The target is a DUF2322 family protein from Acidithiobacillaceae: MTYQQGTTMSTTTLPNIDHVCKLLLYGGPLAQLQGELVKQPDQEISVAVLYQLALRHGVISPTAAREGLALLAAAGPAGDAGRAILERVLAEGDFLAVRVTR

The starting binder is a nanobody, numbered sequentially along its chain: ELQLVESGGGLVQAGGSLTVSCAASGDISSIRSPGWSRQAPGKERELVAEIDSRGRTNYADTVKGRFTISRDNAKNTLYLQMNSLKPEDTAMYYCAAVSRGRSRFVIHWGQGTQVTVSG

Here is the predicted structure of the unmutated complex.
């Protein structure tokens, strides 16, 4: 993942999510299903960001969550679901594993 | 191609006010809920304020009541009015927006404008 570098305008291109139906989020001592993020028009940017974090970090750790919140700073209401999940990771210190469904 | 250009940063005394601006040009039709983020030295970039297409706003708790985001759709310009500035507001302020291309979202950031609050 690449954030802005240098003195000119920067961009971050998020991964293609055409194949994604939803993200399943697993955490806790027994790797329980903790939640899901369904790809719907009003949540697509949240899905794209969380998928990016999983591809880059393997799991959504507190470090990954901070990265994701920075990306979602531009998302408006469509980022709300992603922000809620990532803020919970920061608050609780849990790691979330991500499984993509088709 | 979407371009975002910030301006209006500078040095200001604590308690003072400053307005920063972000001019958008290029392919602006796909922009969603533009906003302002900031990054202080050694810290991660954080959301400051955002405004949706209906004019609804959201602010970081640390700036509520002091900062006001607004936009001028005729000029494609986003504003952040900063009042009651504190030294901890010192940061590079970035305009940010998301666009949707054919198959991928792209997050755009401007080059930033420095705000330094002394005193």
């Amino acid at each position: 993942m690449t954030y802005q570098q240098g003195t000119t305008m920067s961009t971050t291109t998020l991964p293609n999510i055409d194949h994604v139906c939803k993200l399943l989020l697993y955490g806790g001592p027994l790797a329980q299903l903790q939640g899901e993020l369904v790809k719907q028009p009003d949540q697509e940017i949240s899905v794209a960001v969380l998928y990016q974090l999983a591809l880059r970090h393997g799991v959504i750790s507190p470090t990954a969550a901070r990265e994701g919140l920075a990306l979602l700073a531009a998302a408006g209401p469509a980022g709300d679901a992603g922000r809620a999940i990532l803020e919970r990771v920061l608050a609780e210190g849990d790691f979330l594993a991500v499984r993509v469904t088709r | 191609e979407l371009q975002l250009v910030e301006s209006g940063g500078g040095l200001v005394q604590a308690g003072g006010s400053l307005t920063v601006s972000c001019a958008a040009s290029g392919d602006i039709s796909s922009i969603r809920s533009p906003g302002w983020s900031r990054q202080a030295p050694g810290k991660e970039r954080e959301l400051v304020a955002e405004i949706d297409s209906r004019g609804r706003t959201n602010y970081a708790d640390t700036v509520k009541g002091r900062f006001t985001i607004s936009r001028d759709n005729a000029k494609n310009t986003l504003y952040l009015q900063m009042n009651s500035l504190k030294p901890e507001d010192t940061a590079m302020y970035y305009c940010a927006a998301v666009s949707r291309g054919r198959s991928r979202f792209v997050i755009h950031w401007g080059q930033g404008t420095q705000v330094t609050v002394s005193g």

All structures and binding changes here are computed predictions, not measurements.

## Round 1: S30N

The binder's Ser30 sits in CDR1 and has no lasting contact with the target. For binding, S30N is predicted to be neutral. Asn30 doesn't engage the target either, which probably explains the tie. Only improvements carry forward, so the starting design remains the baseline.

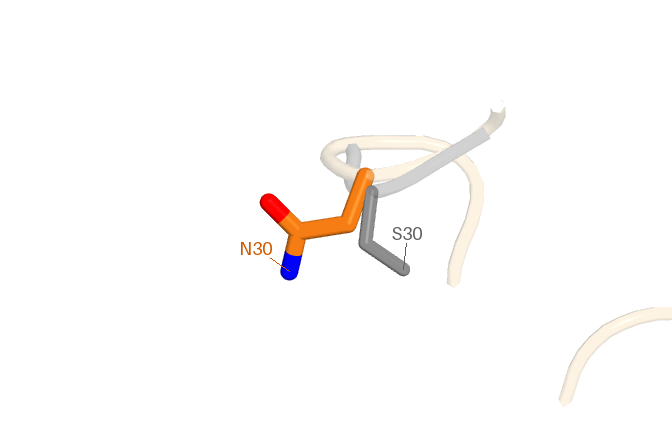
S30N, with no target residue near enough to draw; close-ups show old side chains in gray, new ones in orange and target residues in blue. In every panel, a dashed line is a polar contact in that particular model; a bond that most other predictions lack is treated as absent in the text.

## Round 2: S103R and F105M

In CDR3, Ser103 grazes the target's Asn16 and Asp18, while Phe105 pairs backbones with target Leu14 and rests against Leu14, Glu44 and Ile45. After S103R and F105M, the binder is expected to hold on about as tightly as the baseline.

Arg103 adds a backbone hydrogen bond to Asn16 and a salt bridge to Asp18. Met105 keeps its backbone bond but loses the packing against Leu14, so gains and losses may cancel.

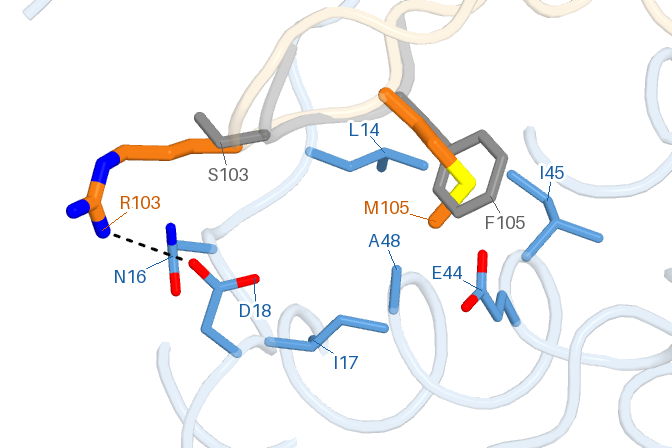
S103R and F105M beside target Leu14, Asn16, Asp18, Glu44 and Ile45.

## Round 3: S33T and R100K

Ser33 in CDR1 skims the target from Ala74 to Pro77, and Arg100 in CDR3 forms a salt bridge with target Glu44. If S33T and R100K are introduced, predicted binding stays about the same.

Thr33 settles against Ala75 and Gly76, and Lys100 preserves the bridge. Both edits are conservative, which may be why little changes.

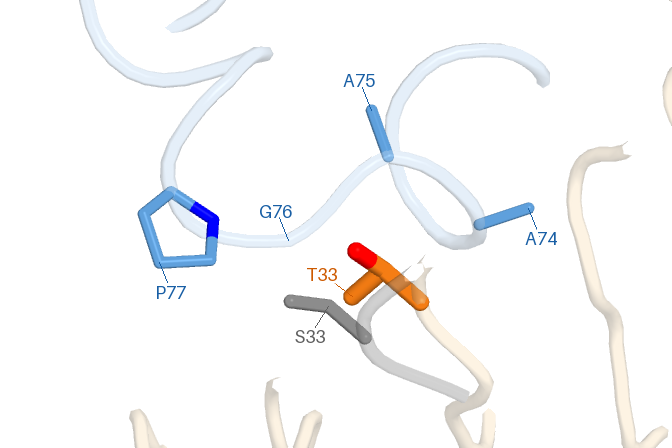
S33T next to target Ala74, Ala75, Gly76 and Pro77.

## Round 4: F105L

This edit replaces the binder's aromatic ring lying against target Leu14, Glu44 and Ile45. In the modelled complex, F105L is affinity-neutral. Leucine keeps those neighbors and the backbone bond, so a smaller hydrophobic side chain seems sufficient in this design.

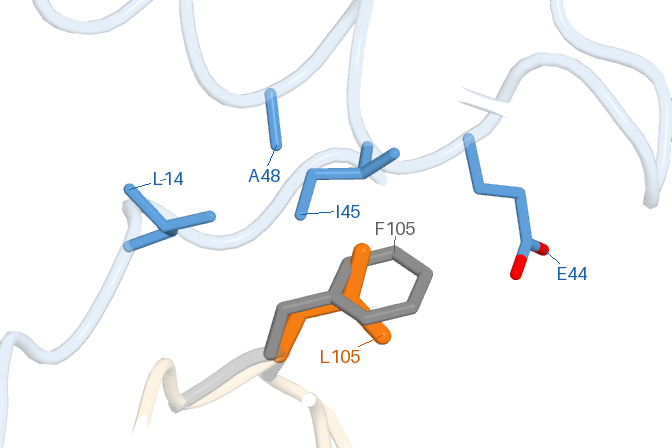
F105L among target Leu14, Glu44, Ile45 and Ala48.

## Round 5: P34M and G101V

Neither Pro34 in CDR1 nor Gly101 in CDR3 touches the target consistently. The variant with P34M and G101V is predicted to be strongly affinity-enhancing, and it becomes the baseline.

The new residues make no lasting contact either. Elsewhere, binder Trp109 gains target Ala73, and binder Val106 lets go of target Thr11, which hardly explains so large a gain. Replacing proline and glycine may change the loops' preferred shapes, but neither edit can be credited alone.

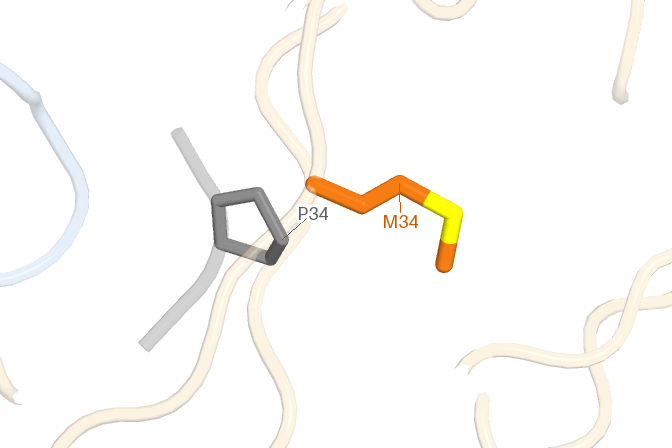
P34M, with no target residue close enough to show.

## Round 6: F105D and I107V

In CDR3, Phe105 and Ile107 form backbone hydrogen bonds with target Leu14 and Thr12, and lean on hydrophobic target residues including Ile45 and Leu71. F105D with I107V is predicted to be severely detrimental to binding.

The variant can't be placed reliably, so its contacts are unknown. Aspartate would plausibly be unwelcome on a greasy patch beside the target's negative Glu44, though the shorter Val107 may contribute.

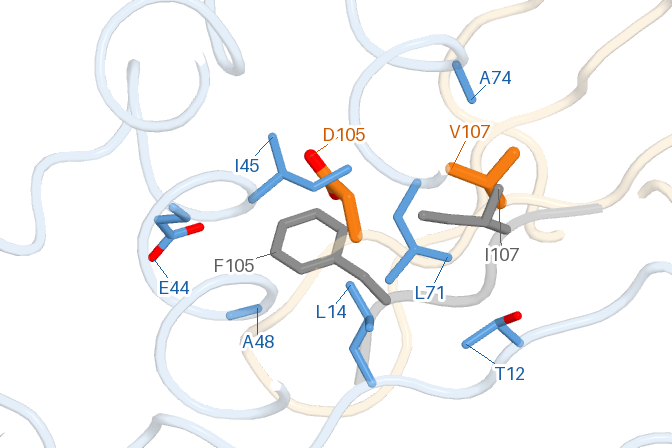
F105D and I107V laid onto the earlier design's pose, near target Thr12, Leu14, Glu44, Ile45 and Leu71.

## Round 7: V98F and R100L

Val98 in CDR3 nestles against target Ile45 and Ala74, while binder Arg100 pairs with target Glu44. After V98F and R100L, the modelled binder holds on more loosely than the baseline.

Phe98 reaches further, adding target Leu71, Leu72 and Ala75, but Leu100 disengages. The lost salt bridge, crowding by the ring, or both could be responsible.

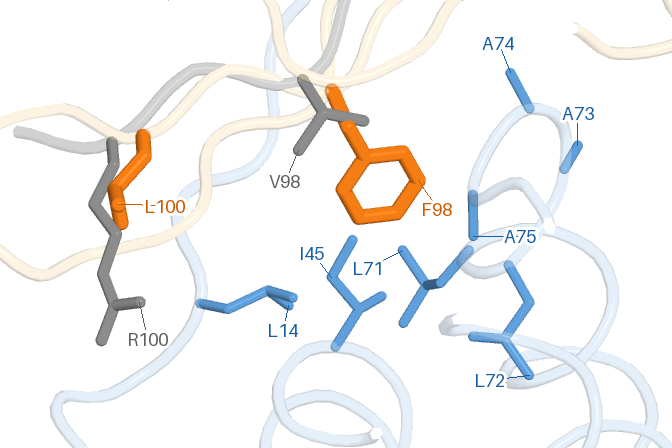
V98F and R100L with target Ile45, Leu71, Leu72, Ala74 and Ala75.

## Round 8: N58I

Asn58 in CDR2 lies against target Pro77. With N58I, binding is expected to weaken. Ile58 keeps Pro77 and adds target Gly76, so lost contact isn't the explanation. This spot may prefer a small polar side chain.

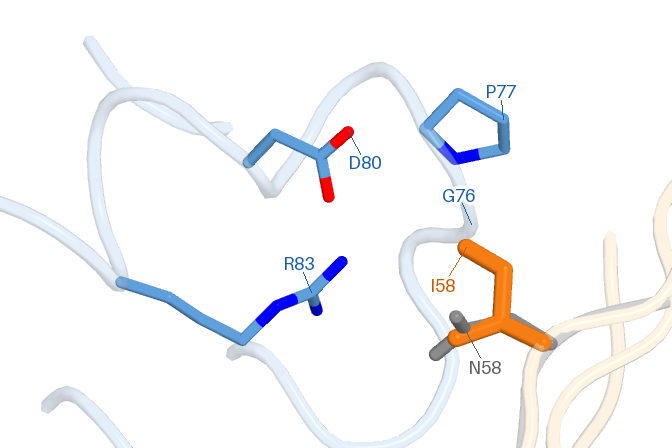
N58I near target Gly76, Pro77, Asp80 and Arg83, with the old binder laid onto the new pose.

## Round 9: S103R and I107S

The binder's Ser103 only brushes target Asn16 and Asp18, while its Ile107 bonds to target Thr12 and touches Leu71. Together, S103R and I107S reduce predicted affinity.

Arg103 again bridges to Asp18. Ser107 keeps both partners and adds a hydrogen bond to Leu71's backbone. Since S103R was tolerated in round 2, the loss of hydrophobic bulk at 107 is the likelier cause, although it isn't isolated.

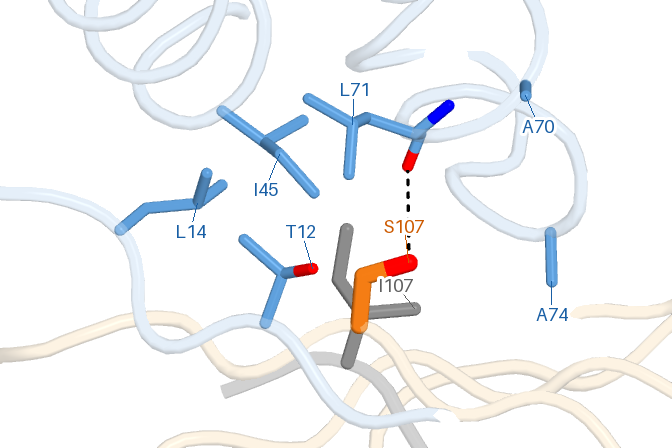
I107S among target Thr12, Leu14, Ile45 and Leu71.

## Round 10: F105L

F105L returns on the baseline carrying Met34 and Val101, where Phe105 still meets target Leu14, Glu44 and Ile45. This time the prediction marks it as affinity-lowering.

Leu105 retains the same partners, so the contacts don't explain the drop. Perhaps the ring's fuller fit matters more in this baseline. An edit tolerated in one design can be costly in another.

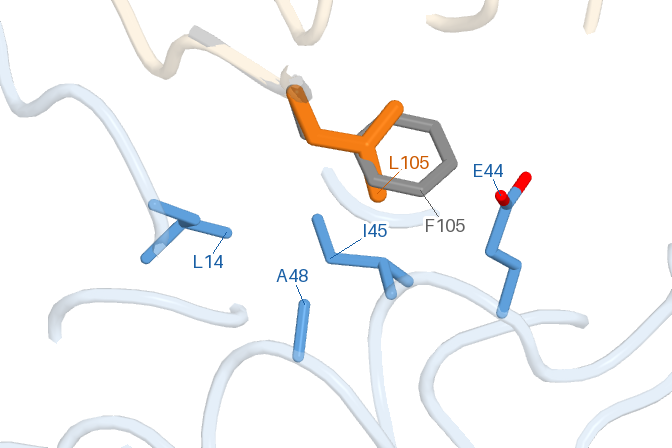
F105L against target Leu14, Glu44, Ile45 and Ala48.

## Round 11: R104Y

Arg104 in CDR3 lies along target Thr13 and Asn16. For binding, R104Y is computed to be detrimental. Tyr104 keeps both and adds target Pro15, leaving no obvious culprit. A flexible, charged side chain may suit this largely polar stretch better than a ring.

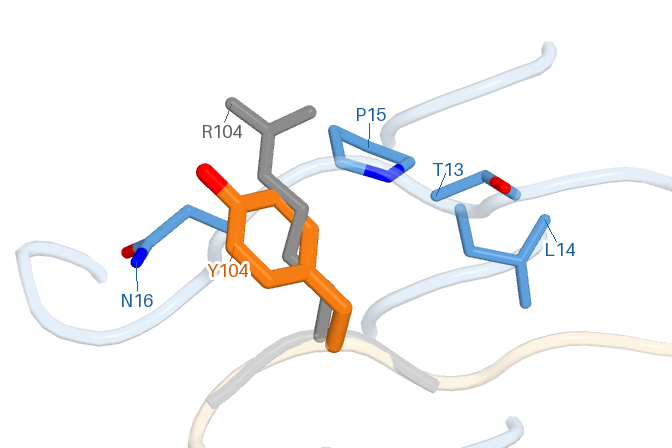
R104Y alongside target Thr13, Leu14, Pro15 and Asn16.

## Round 12: V98M

The binder's Val98 touches both Ile45 and Ala74 on the target's helices. After V98M, the predicted grip is looser than the baseline's. Met98 keeps Ile45 but loses Ala74, suggesting that a long, flexible chain fits this space less well than a compact, branched one.

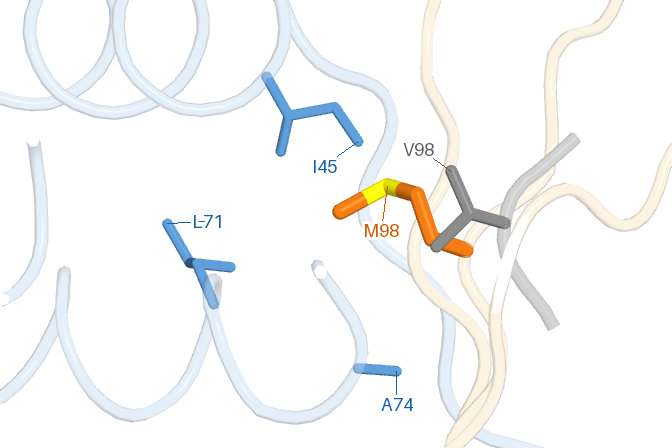
V98M near target Ile45, Leu71 and Ala74.

## Round 13: E50R

Glu50 in CDR2 rests against target Gly76. If E50R is introduced, modelled binding weakens.

Arg50 touches target Ala75 instead. Binder Val98 also trades target Ala74 for Ala75, and binder Trp109 loses target Ala73. The longer, oppositely charged side chain seems to disturb how the binder sits.

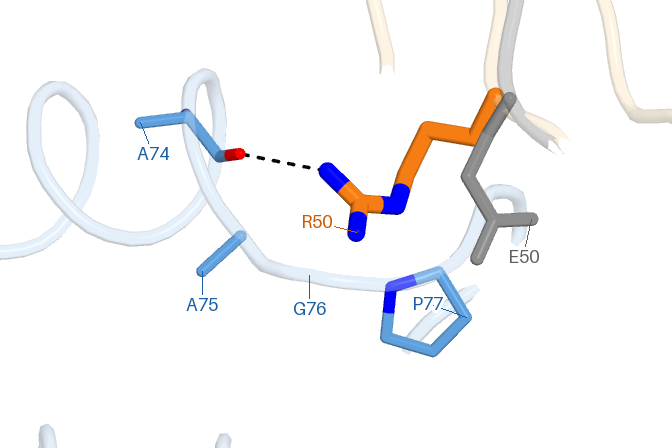
E50R beside target Ala74, Ala75, Gly76 and Pro77.

## Round 14: N58Y

This edit puts an aromatic ring where binder Asn58 meets target Pro77. In the computed complex, N58Y sharply reduces affinity. Tyr58 finds no stable partner, and binder Glu50 shifts from target Gly76 to Ala74. The ring may be too bulky to sit where asparagine does.

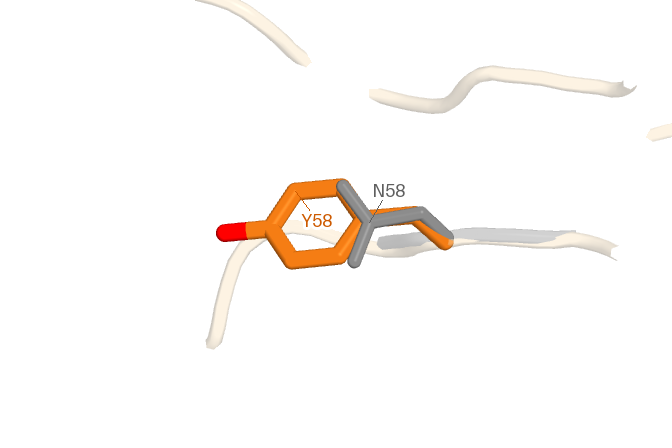
N58Y with the old binder laid onto the new pose and no target residue near enough to draw.

## Round 15: R100L and I107F

Binder Arg100 supplies the salt bridge to target Glu44, and binder Ile107 contacts target Thr12 and Leu71. The variant with R100L and I107F is predicted to be strongly affinity-lowering.

The bridge disappears again. Phe107 keeps the backbone bond and presses against target Leu14, Ile45, Val49 and Leu71. As in round 7, a lost charge pair comes with possible crowding, and the two can't be separated.

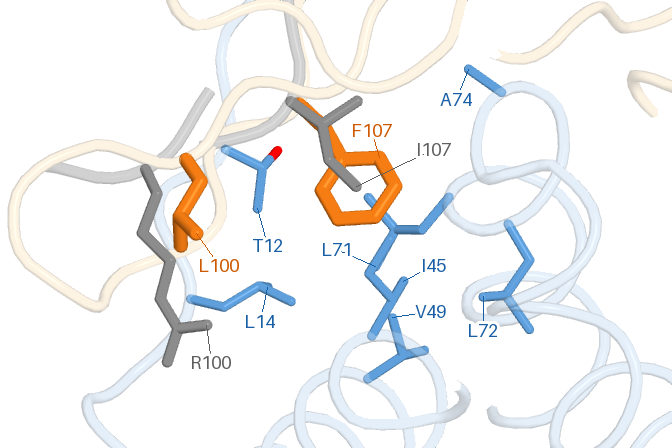
R100L and I107F with target Thr12, Leu14, Ile45, Val49 and Leu71.

## Round 16: S103H and R104W

In CDR3, Ser103 lightly contacts target Asn16 and Asp18, and Arg104 lies against target Thr13 and Asn16. S103H with R104W is expected to be highly detrimental to binding.

His103 hydrogen-bonds to Asp18, and Trp104 keeps arginine's partners. More distant contacts shift, with binder Trp109 trading target Ala73 for Thr11. A poorly tolerated ring at 104 would fit round 11, but His103 may share the blame.

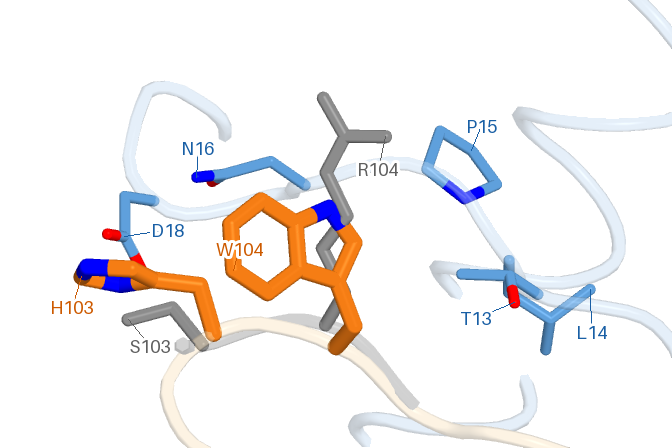
S103H and R104W along target Thr13, Pro15, Asn16 and Asp18.

## Round 17: V98I

This edit adds one carbon to binder Val98, which sits against target Ile45 and Ala74. After V98I, the binder is predicted to hold on more tightly, and this variant becomes the baseline.

Ile98 keeps both neighbors and gains target Ala75. Unlike methionine or phenylalanine, it preserves valine's branching near the backbone, which probably lets it fill extra space without upsetting the fit.

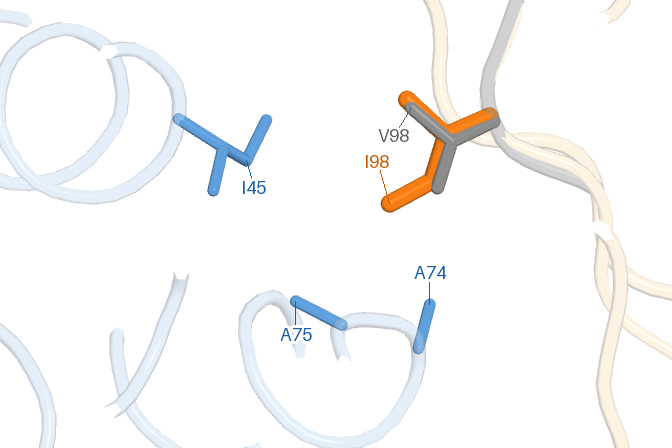
V98I against target Ile45, Ala74 and Ala75.

## Round 18: N58K

Here a positive charge replaces binder Asn58, next to target Pro77. With N58K, predicted binding weakens greatly.

Lys58 forms a salt bridge with target Asp80 but comes close to the target's positive Arg83. The binder shifts, losing contacts from its Ser37, Ala96 and Arg104 to target Ala73, Ala74 and Thr13, respectively. Repulsion and displacement likely outweigh the new bridge.

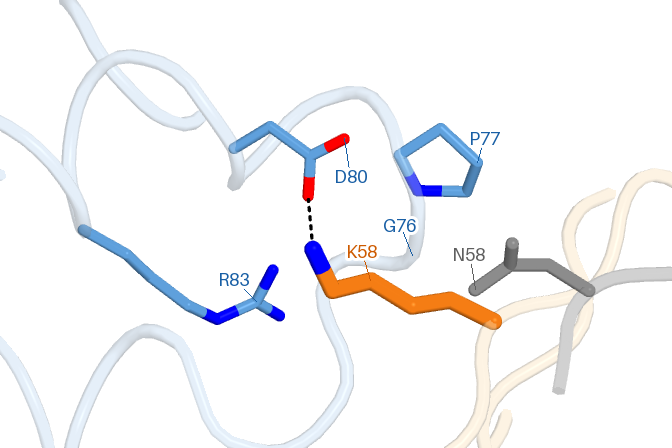
N58K near target Gly76, Pro77, Asp80 and Arg83.

## What this target wants

The best design carries P34M, V98I and G101V, and is predicted to bind far better than the start: ELQLVESGGGLVQAGGSLTVSCAASGDISSIRSMGWSRQAPGKERELVAEIDSRGRTNYADTVKGRFTISRDNAKNTLYLQMNSLKPEDTAMYYCAAISRVRSRFVIHWGQGTQVTVSG

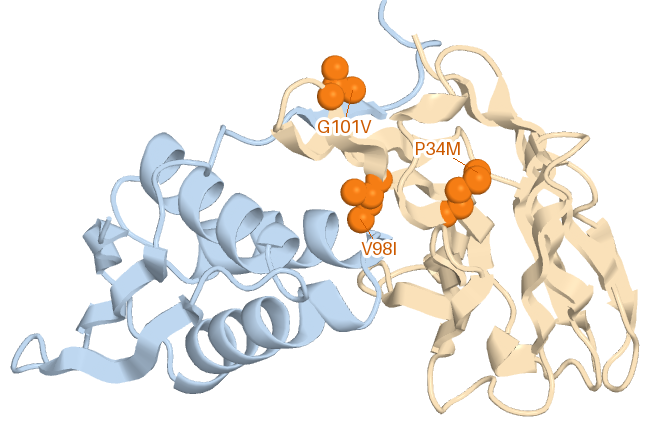
The final complex, with the target pale blue, the binder pale orange and side chains that differ from the start as orange spheres.

The predictions favor a binder whose residues 105, 107 and 109 pair backbones with target Leu14, Thr12 and Ser10, while hydrophobic side chains cover target Leu14, Ile45, Leu71 and Ala74. That means phenylalanine at 105, isoleucine at 98 and 107, and the unvaried Trp109. Met34 and Val101 are favored as a pair, apparently acting indirectly.

Around that core, the predictions favor keeping the binder's polar residues: a positive charge at 100 for target Glu44, Arg104 along target Thr13 to Asn16, Glu50 by target Gly76 and Asn58 by target Pro77.

They disfavor larger residues at binder position 58, arginine at 50, methionine at 98 and rings at 104. Paired edits also caution against aspartate at 105, leucine at 100, and serine or phenylalanine at 107. Extra contacts alone are a poor guide, since several variants gain them and still lose predicted affinity.